Reading a minibinder's interface with a bacterial protein

The starting design is a 91-residue helical minibinder that lays its fourth helix against the target, a possible transcriptional regulatory protein from bacteria, or perhaps one domain of it. All structures and changes in binding here come from computation, not measurement.

Target: MKGNTVTAEEVADLLLELARHLRRRTHPVRQGELTPEQFWLLKRLWLRGPLRIGELANELGITAGAATVACKRLERAGFVQRARGVGGDERVVVVDLTSEGRERLREWQARRRAFLVRLLETLGPDELATLYPLLARLLAAAEQEDTGADAPR

Starting design: PSEAEERARDAAAARLLRELRRRLRRGEFEDDPETLRRVMARIDEILKGLSPAARRRVARIVDEARGVDANDLYPEEIQYFLWRILAILDD

Co-folded model of the target and the binder:
Amino acid sequence: MKGNTVTAEEVADLLLELARHLRRRTHPVRQGELTPEQFWLLKRLWLRGPLRIGELANELGITAGAATVACKRLERAGFVQRARGVGGDERVVVVDLTSEGRERLREWQARRRAFLVRLLETLGPDELATLYPLLARLLAAAEQEDTGADAPR
Amino acid sequence: PSEAEERARDAAAARLLRELRRRLRRGEFEDDPETLRRVMARIDEILKGLSPAARRRVARIVDEARGVDANDLYPEEIQYFLWRILAILDD
Repeated sequence: MKGNTVTAEEVADLLLELARHLRRRTHPVRQGELTPEQFWLLKRLWLRGPLRIGELANELGITAGAATVACKRLERAGFVQRARGVGGDERVVVVDLTSEGRERLREWQARRRAFLVRLLETLGPDELATLYPLLARLLAAAEQEDTGADAPR
Repeated sequence: PSEAEERARDAAAARLLRELRRRLRRGEFEDDPETLRRVMARIDEILKGLSPAARRRVARIVDEARGVDANDLYPEEIQYFLWRILAILDD
């Protein structure tokens, strides 16, 4: 009877709480390494590639002036570069990540993975062997939910 | 209301939002869904003090936030949300 009390809702709550811990311990904004605007601008450029200032402002829902200020701060920090006159039009300013900007995002991903590995290492080998196929089944189910969506690899 | 009165209302709201953002950055709020939901409710209350023109300027960002489930609220995302609003209000 006691073994029948764990519900999917209870497991989901634990997973969401673990995700919250992961963010708190590894996210560059929570670690004081980046401001929120710096992080989200870098991530947008990583996902979308180079963007014009106007496109970036529109996607963020802010003014072009605010986007320019944020990009100048990121450029001063060495994380992005701006190119004016792309295609011969001096009014066009394109923003792209530098190698330093890309490395910062890779460092965040590496810390996230390392934290998860440390958590999983609190489990014994038999427990890991039990957990892996369950997670694989959940991942497969999640990927089927994406069949109507254009999910990048 | 005059343009000066609307600017005073918007400036007052922006000051409260900046203070709230500062408190979030300092970690003054527990990082749990119930606490962060209350922070979002406080932000919504502050935004009601904006002039109608200012409310229209931030409306898209506010509409995006209203559908967010409490389990998807994180302090750094609320800080980003506030930065976007303040960027418009300070323009």

Residues are the binder's unless called the target's. On helix 4, E76 and E77 form salt bridges with target arginines, Y80 lies against target P36, E37 and W40, and W83, R84 and I88 gather around target I62. Nearby loops meet target R20. Each mutant is built on the running best, initially the starting design, and compared with it.

R37, in helix 2, has no lasting target contact, while I88 rests on target I62. Does R37->Q/I88->V undermine what the design already does well? No, it is predicted to build on it, and this mutant becomes the running best. Q37 stays clear of the target and the smaller V88 still meets target I62, so the contacts do not explain the gain.

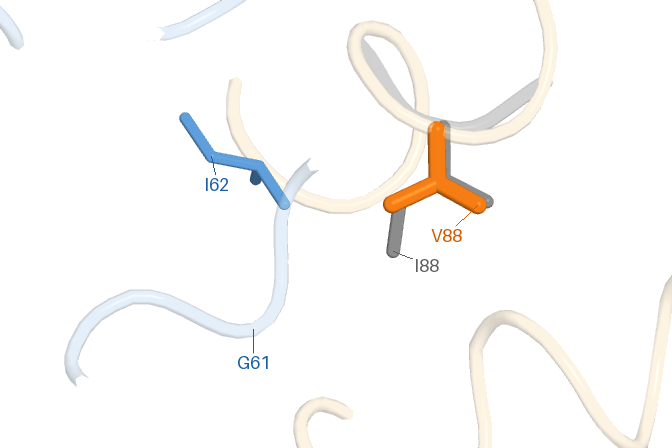
I88->V beside target G61 and I62, with the old side chain gray, the new one orange and the target's residues blue. The close-ups each come from a single predicted structure, whose polar contacts are dashed; a bond that most other predictions lack is treated as absent in the text.

At the start of helix 4, P75 touches target R30, and E76 pairs with target R23 and R30. What does P75->N/E76->Q do to predicted affinity? It reduces it sharply. Both new residues touch target R30, but neutral Q76 forms no salt bridges, and E77 loses its hold on target R23 and W40. Removing a negative charge among arginines is the likely cost, though the proline may also have steadied the helix's start.

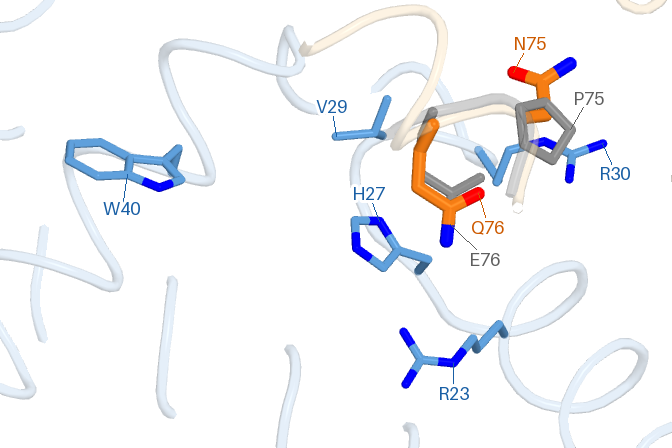
P75->N/E76->Q near target R23, H27, V29, R30 and W40.

L36, in helix 2, grazes target R20, Y80 covers target P36, E37 and W40, and the terminal D91 hydrogen-bonds to target T63. Which way does binding move with L36->E/Y80->V/D91->R? Steeply downward, the prediction says. E36 gains a salt bridge with target R20, but R91 loses the hydrogen bond and V80 misses target E37. Valine is probably too small to replace the ring.

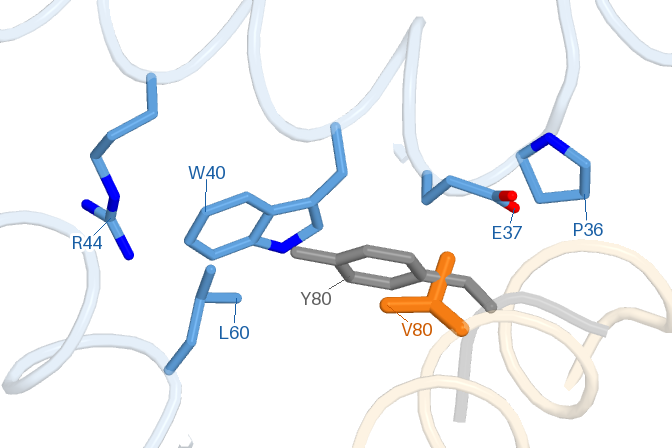
Y80->V among target P36, E37, W40, R44 and L60.

Is Y74->N/Y80->F a weaker or stronger partner, given that the loop residue Y74 leans on target R20 and R23, and Y80 on target P36, E37 and W40? Apparently neither in the model, so the running best stands. F80 keeps the tyrosine's contacts and adds target L60, while N74 lets go of target R20. A gain and a loss may be cancelling.

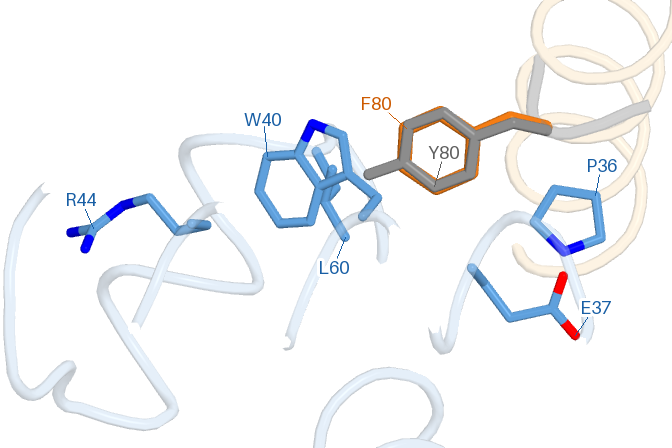
Y80->F among target P36, E37, W40, R44 and L60.

Y80 still occupies that patch, I85 has no regular target contact, and D91 bonds to target T63. Is Y80->F/I85->F/D91->G predicted to be the better binder? Yes, and it becomes the running best. F80 again reaches target L60, F85 stays off the target, and G91 only skims target T63. A ring without a hydroxyl plausibly suits these largely nonpolar surroundings, but the substitutions share the credit.

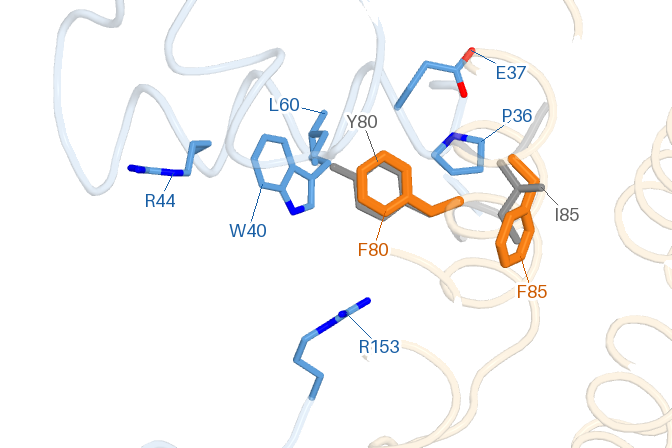
Y80->F/I85->F with target P36, E37, W40, R44, L60 and R153.

A70, in the loop before helix 4, brushes target R20, F80 spans target P36, E37, W40 and L60, and V88 meets target I62. Does A70->P/F80->Y/V88->I undermine this arrangement? Yes, predicted binding falls a long way. Y80 gives up target L60, and I88 only grazes target G61 and I62. Undoing earlier substitutions probably hurts, and proline may also constrain the loop.

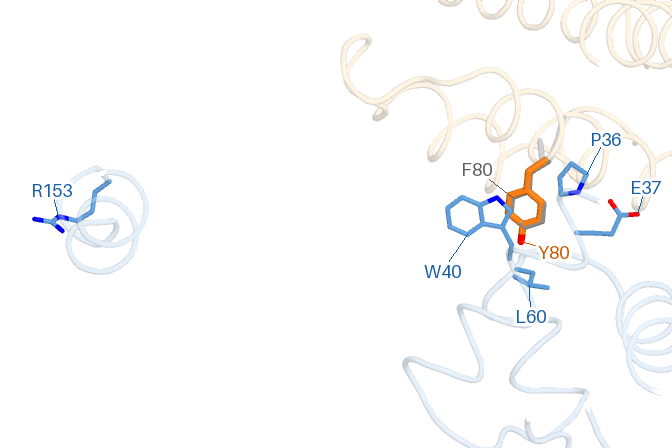
F80->Y with target P36, E37, W40, L60 and R153.

E76 pairs with target R23 and R30, F80 reaches target L60, and R84 lies along target L60 and I62, hydrogen-bonding to that leucine's backbone. What does E76->D/F80->L/R84->V do to affinity? It greatly reduces it in the prediction. D76 keeps the salt bridges, but L80 misses target L60 and V84 loses the hydrogen bond and most of its contact. The smaller side chains likely leave the interface underfilled.

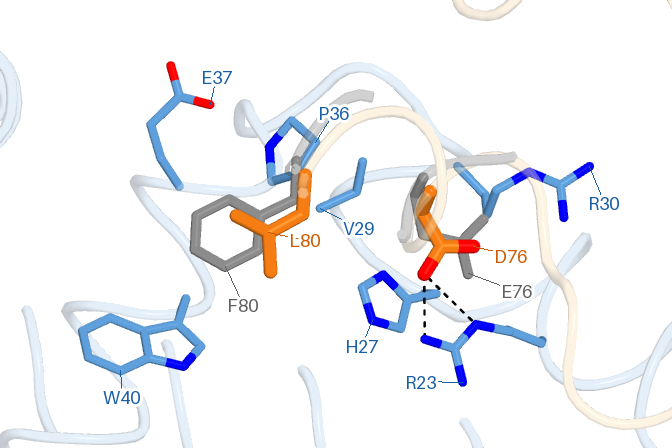
E76->D/F80->L with target R23, H27, V29, R30, P36, E37 and W40.

L36 skims target R20, E64 in helix 3 has no stable target contact, and the backbone of L73 hydrogen-bonds to target R20. In which direction does L36->S/E64->D/L73->Y shift binding? Downward, as computed. The backbone bond survives, although D31 stops nestling against target R20. Serine and aspartate favor helices less than the residues they replace, so the cost may lie within the binder.

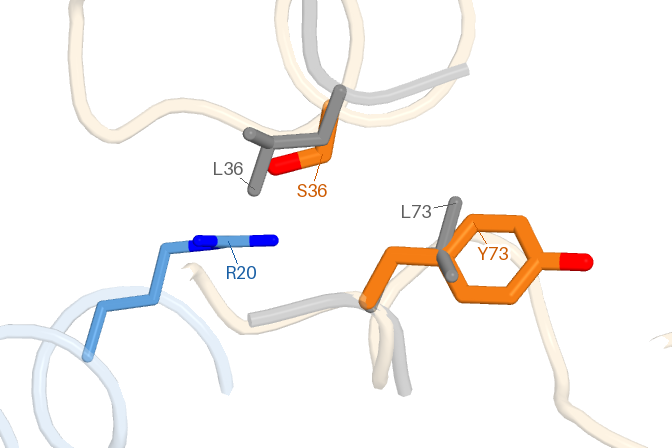
L36->S/L73->Y near target R20.

I61, in helix 3, lightly touches target L60 and G61, beside the backbone bond made by R84. Is I61->D/R84->L a weaker or stronger partner? Much weaker, it appears, and the model cannot place it reliably, so its contacts are unknown. Leucine cannot make arginine's side-chain hydrogen bond, and aspartate may be unwelcome at a nonpolar spot.

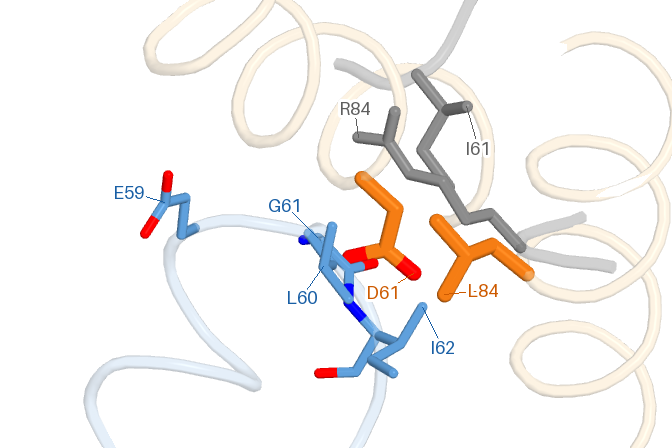
I61->D/R84->L, laid onto the earlier design's pose, with target E59, L60, G61 and I62.

Neither the loop residue D72 nor F81 in helix 4 holds a target contact, while R84 grips target L60 and I62. Is D72->L/F81->L/R84->M predicted to bind better? No, it is predicted worse. L72 brushes target L16, and M84 keeps the packing but not the hydrogen bond. Methionine seems to replace arginine's long stem without replacing its polar tip.

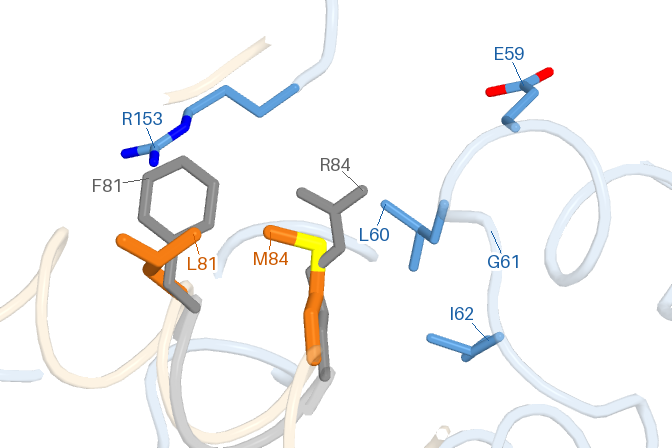
F81->L/R84->M with target E59, L60, G61, I62 and R153.

R21, in helix 1, pairs with target E37, the L73 backbone bonds to target R20, and V88 sits on target I62. Does R21->W/L73->M/V88->I undermine the running best? Yes, by prediction it does. M73 and I88 keep those contacts, W21 loses the salt bridge, and W83 picks up a hydrogen bond to target E37. Which substitution is responsible remains unclear.

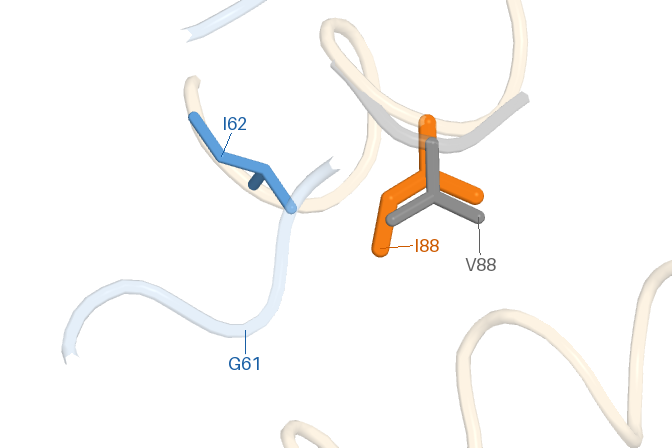
V88->I beside target G61 and I62.

E64 and D72 stay off the target, and A87, late in helix 4, touches target I62. What does E64->D/D72->E/A87->N do to predicted affinity? It lowers it. N87 reaches target A66 as well as I62, and W83 bonds to target E37, so lost contacts are not the explanation. A polar amide may suit this nonpolar patch poorly, or D64 and N87 may weaken their helices.

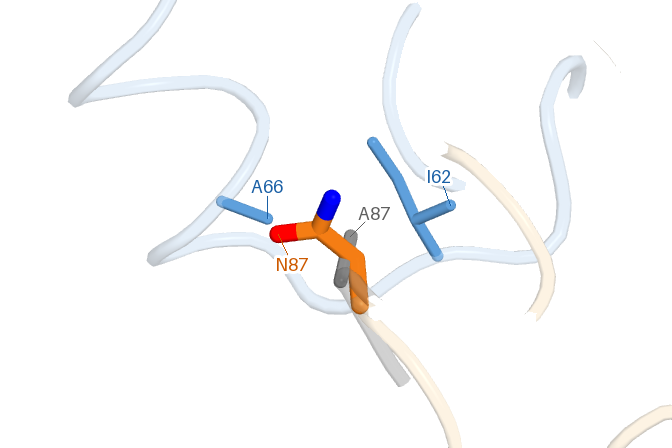
A87->N beside target I62 and A66.

A70 grazes target R20, its neighbor N71 rests on target L16, and E76 pairs with target R23 and R30. Which way does A70->D/N71->W/E76->D move binding? Computed binding moves downward. All those contacts persist, so they offer little explanation. Both mutants with D76 fare worse, hinting that glutamate's extra length matters, though neither tests it alone.

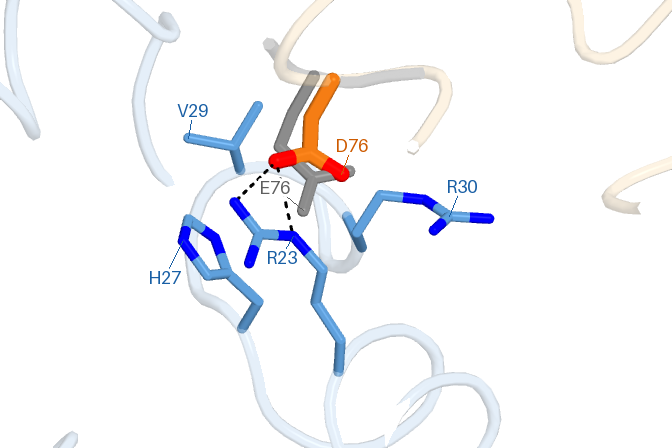
E76->D among target R23, H27, V29 and R30.

The loop residue D31 forms salt bridges with target R20, R24 and R30, and R84 bonds to the backbone of target L60. Is D31->F/R84->W a weaker or stronger partner? It is predicted far weaker, with no trustworthy bound arrangement. Bulky rings replace charged side chains at separate sites, and either could plausibly unseat the binder.

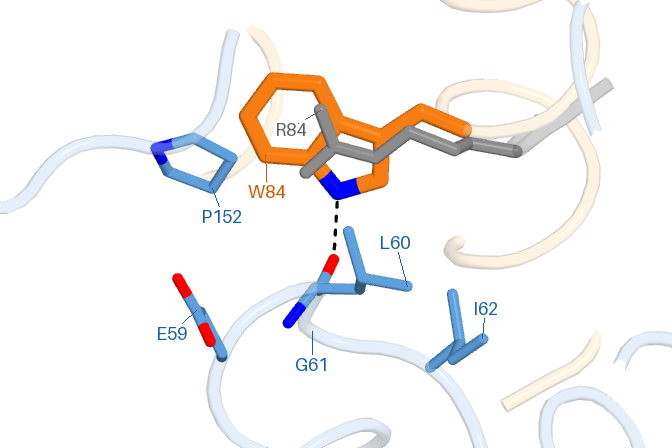
R84->W with target E59, L60, G61, I62 and P152.

E64 is clear of the target, Y74 lies against target R20 and R23, and V88 against target I62. Is E64->D/Y74->F/V88->I predicted to be the better binder? No, it comes out worse. F74 and I88 retain their partners, leaving no obvious cause. D64 and I88 have each appeared in other weaker mutants, so the missing hydroxyl need not be to blame.

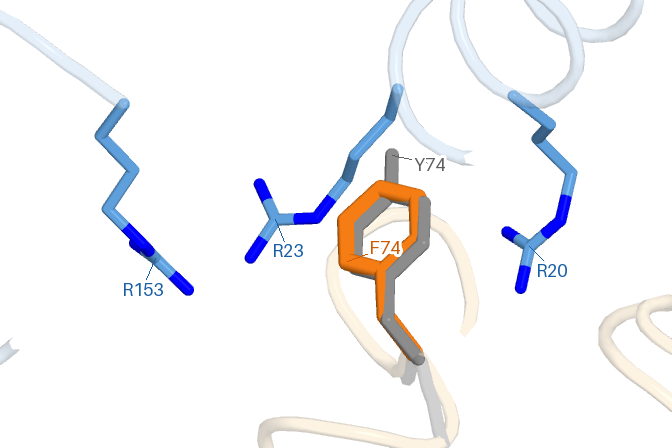
Y74->F with target R20, R23 and R153.

R21 pairs with target E37, and Q79, on helix 4, touches target P36. Does R21->M/Q79->W undermine what the running best does well? No, it keeps pace in the prediction, without replacing it. M21 loses the salt bridge, W79 spreads onto target V29 and T35, and W83 bonds to target E37. Either that salt bridge is dispensable or the new contacts make up for it.

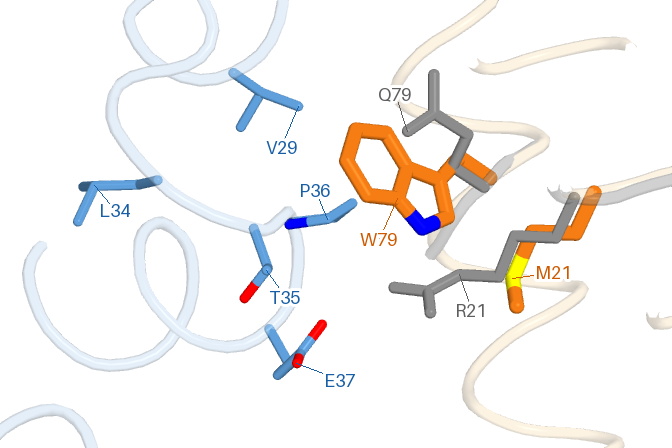
R21->M/Q79->W with target V29, L34, T35, P36 and E37.

F81 makes no lasting target contact, whereas W83 lies across target E37, I62 and A70. What does F81->Q/W83->I do to affinity? Predicted affinity drops heavily, and no dependable complex emerges. Isoleucine probably cannot fill the space of the broad tryptophan ring, and a polar Q81 may disturb the binder's own packing.

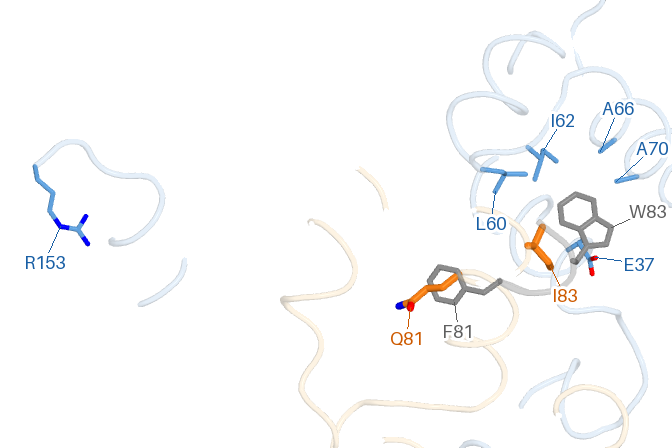
F81->Q/W83->I with target E37, L60, I62, A66, A70 and R153.

R60, in helix 3, hydrogen-bonds to the backbone of target N58, F80 sits between target P36, E37, W40 and L60, and V88 meets target I62. In which direction does R60->K/F80->W/V88->I take binding? Far downward, by prediction. K60 loses the bond. W80 keeps its partners, but W83 leaves target A70, R84 stops packing against target L60, and I88 slips off target I62. The larger ring may be prying helix 4 away.

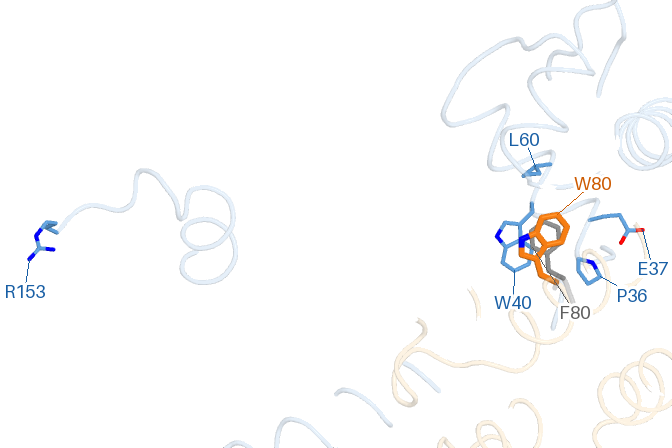
F80->W with target P36, E37, W40, L60 and R153.

The best design overall carries R37->Q/Y80->F/I85->F/I88->V/D91->G. It is predicted to bind far better than the starting design, and its interface is modelled with confidence.

Final design: PSEAEERARDAAAARLLRELRRRLRRGEFEDDPETLQRVMARIDEILKGLSPAARRRVARIVDEARGVDANDLYPEEIQFFLWRFLAVLDG

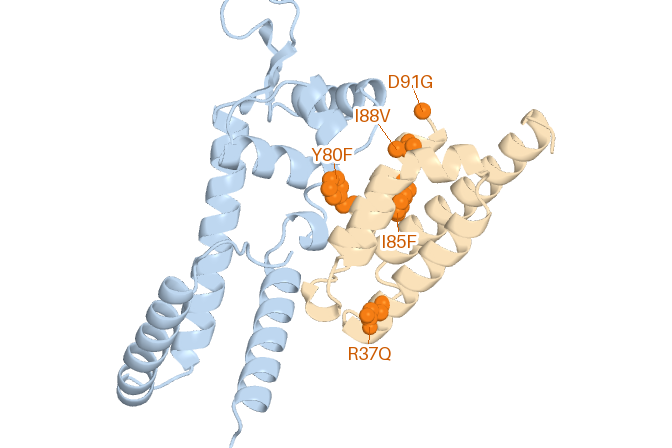
The whole final complex, with the target pale blue, the binder pale orange and the side chains that differ from the start as orange spheres.

Every mutant combines substitutions, so lessons about single positions remain inferences. The predictions favor acidic side chains facing target R20, R23, R24 and R30, supplied by D31, E76 and E77. Along helix 4, they favor phenylalanine at 80, large enough to reach target L60 without crowding, and tryptophan at 83. They favor arginine at 84, which both packs and bonds to the target's backbone, and small nonpolar residues at 87 and 88 against target I62. R60 adds a further bond to the target's backbone and seems worth keeping, while positions 21 and 79 appear more forgiving.

The predictions argue against removing those acids, shrinking or enlarging the ring at 80, replacing W83 or R84, and restoring isoleucine at 88. They also give little reason to chase contacts for their own sake, since mutants with a new salt bridge to target R20 or a new hydrogen bond to target E37 come out no better, and usually worse.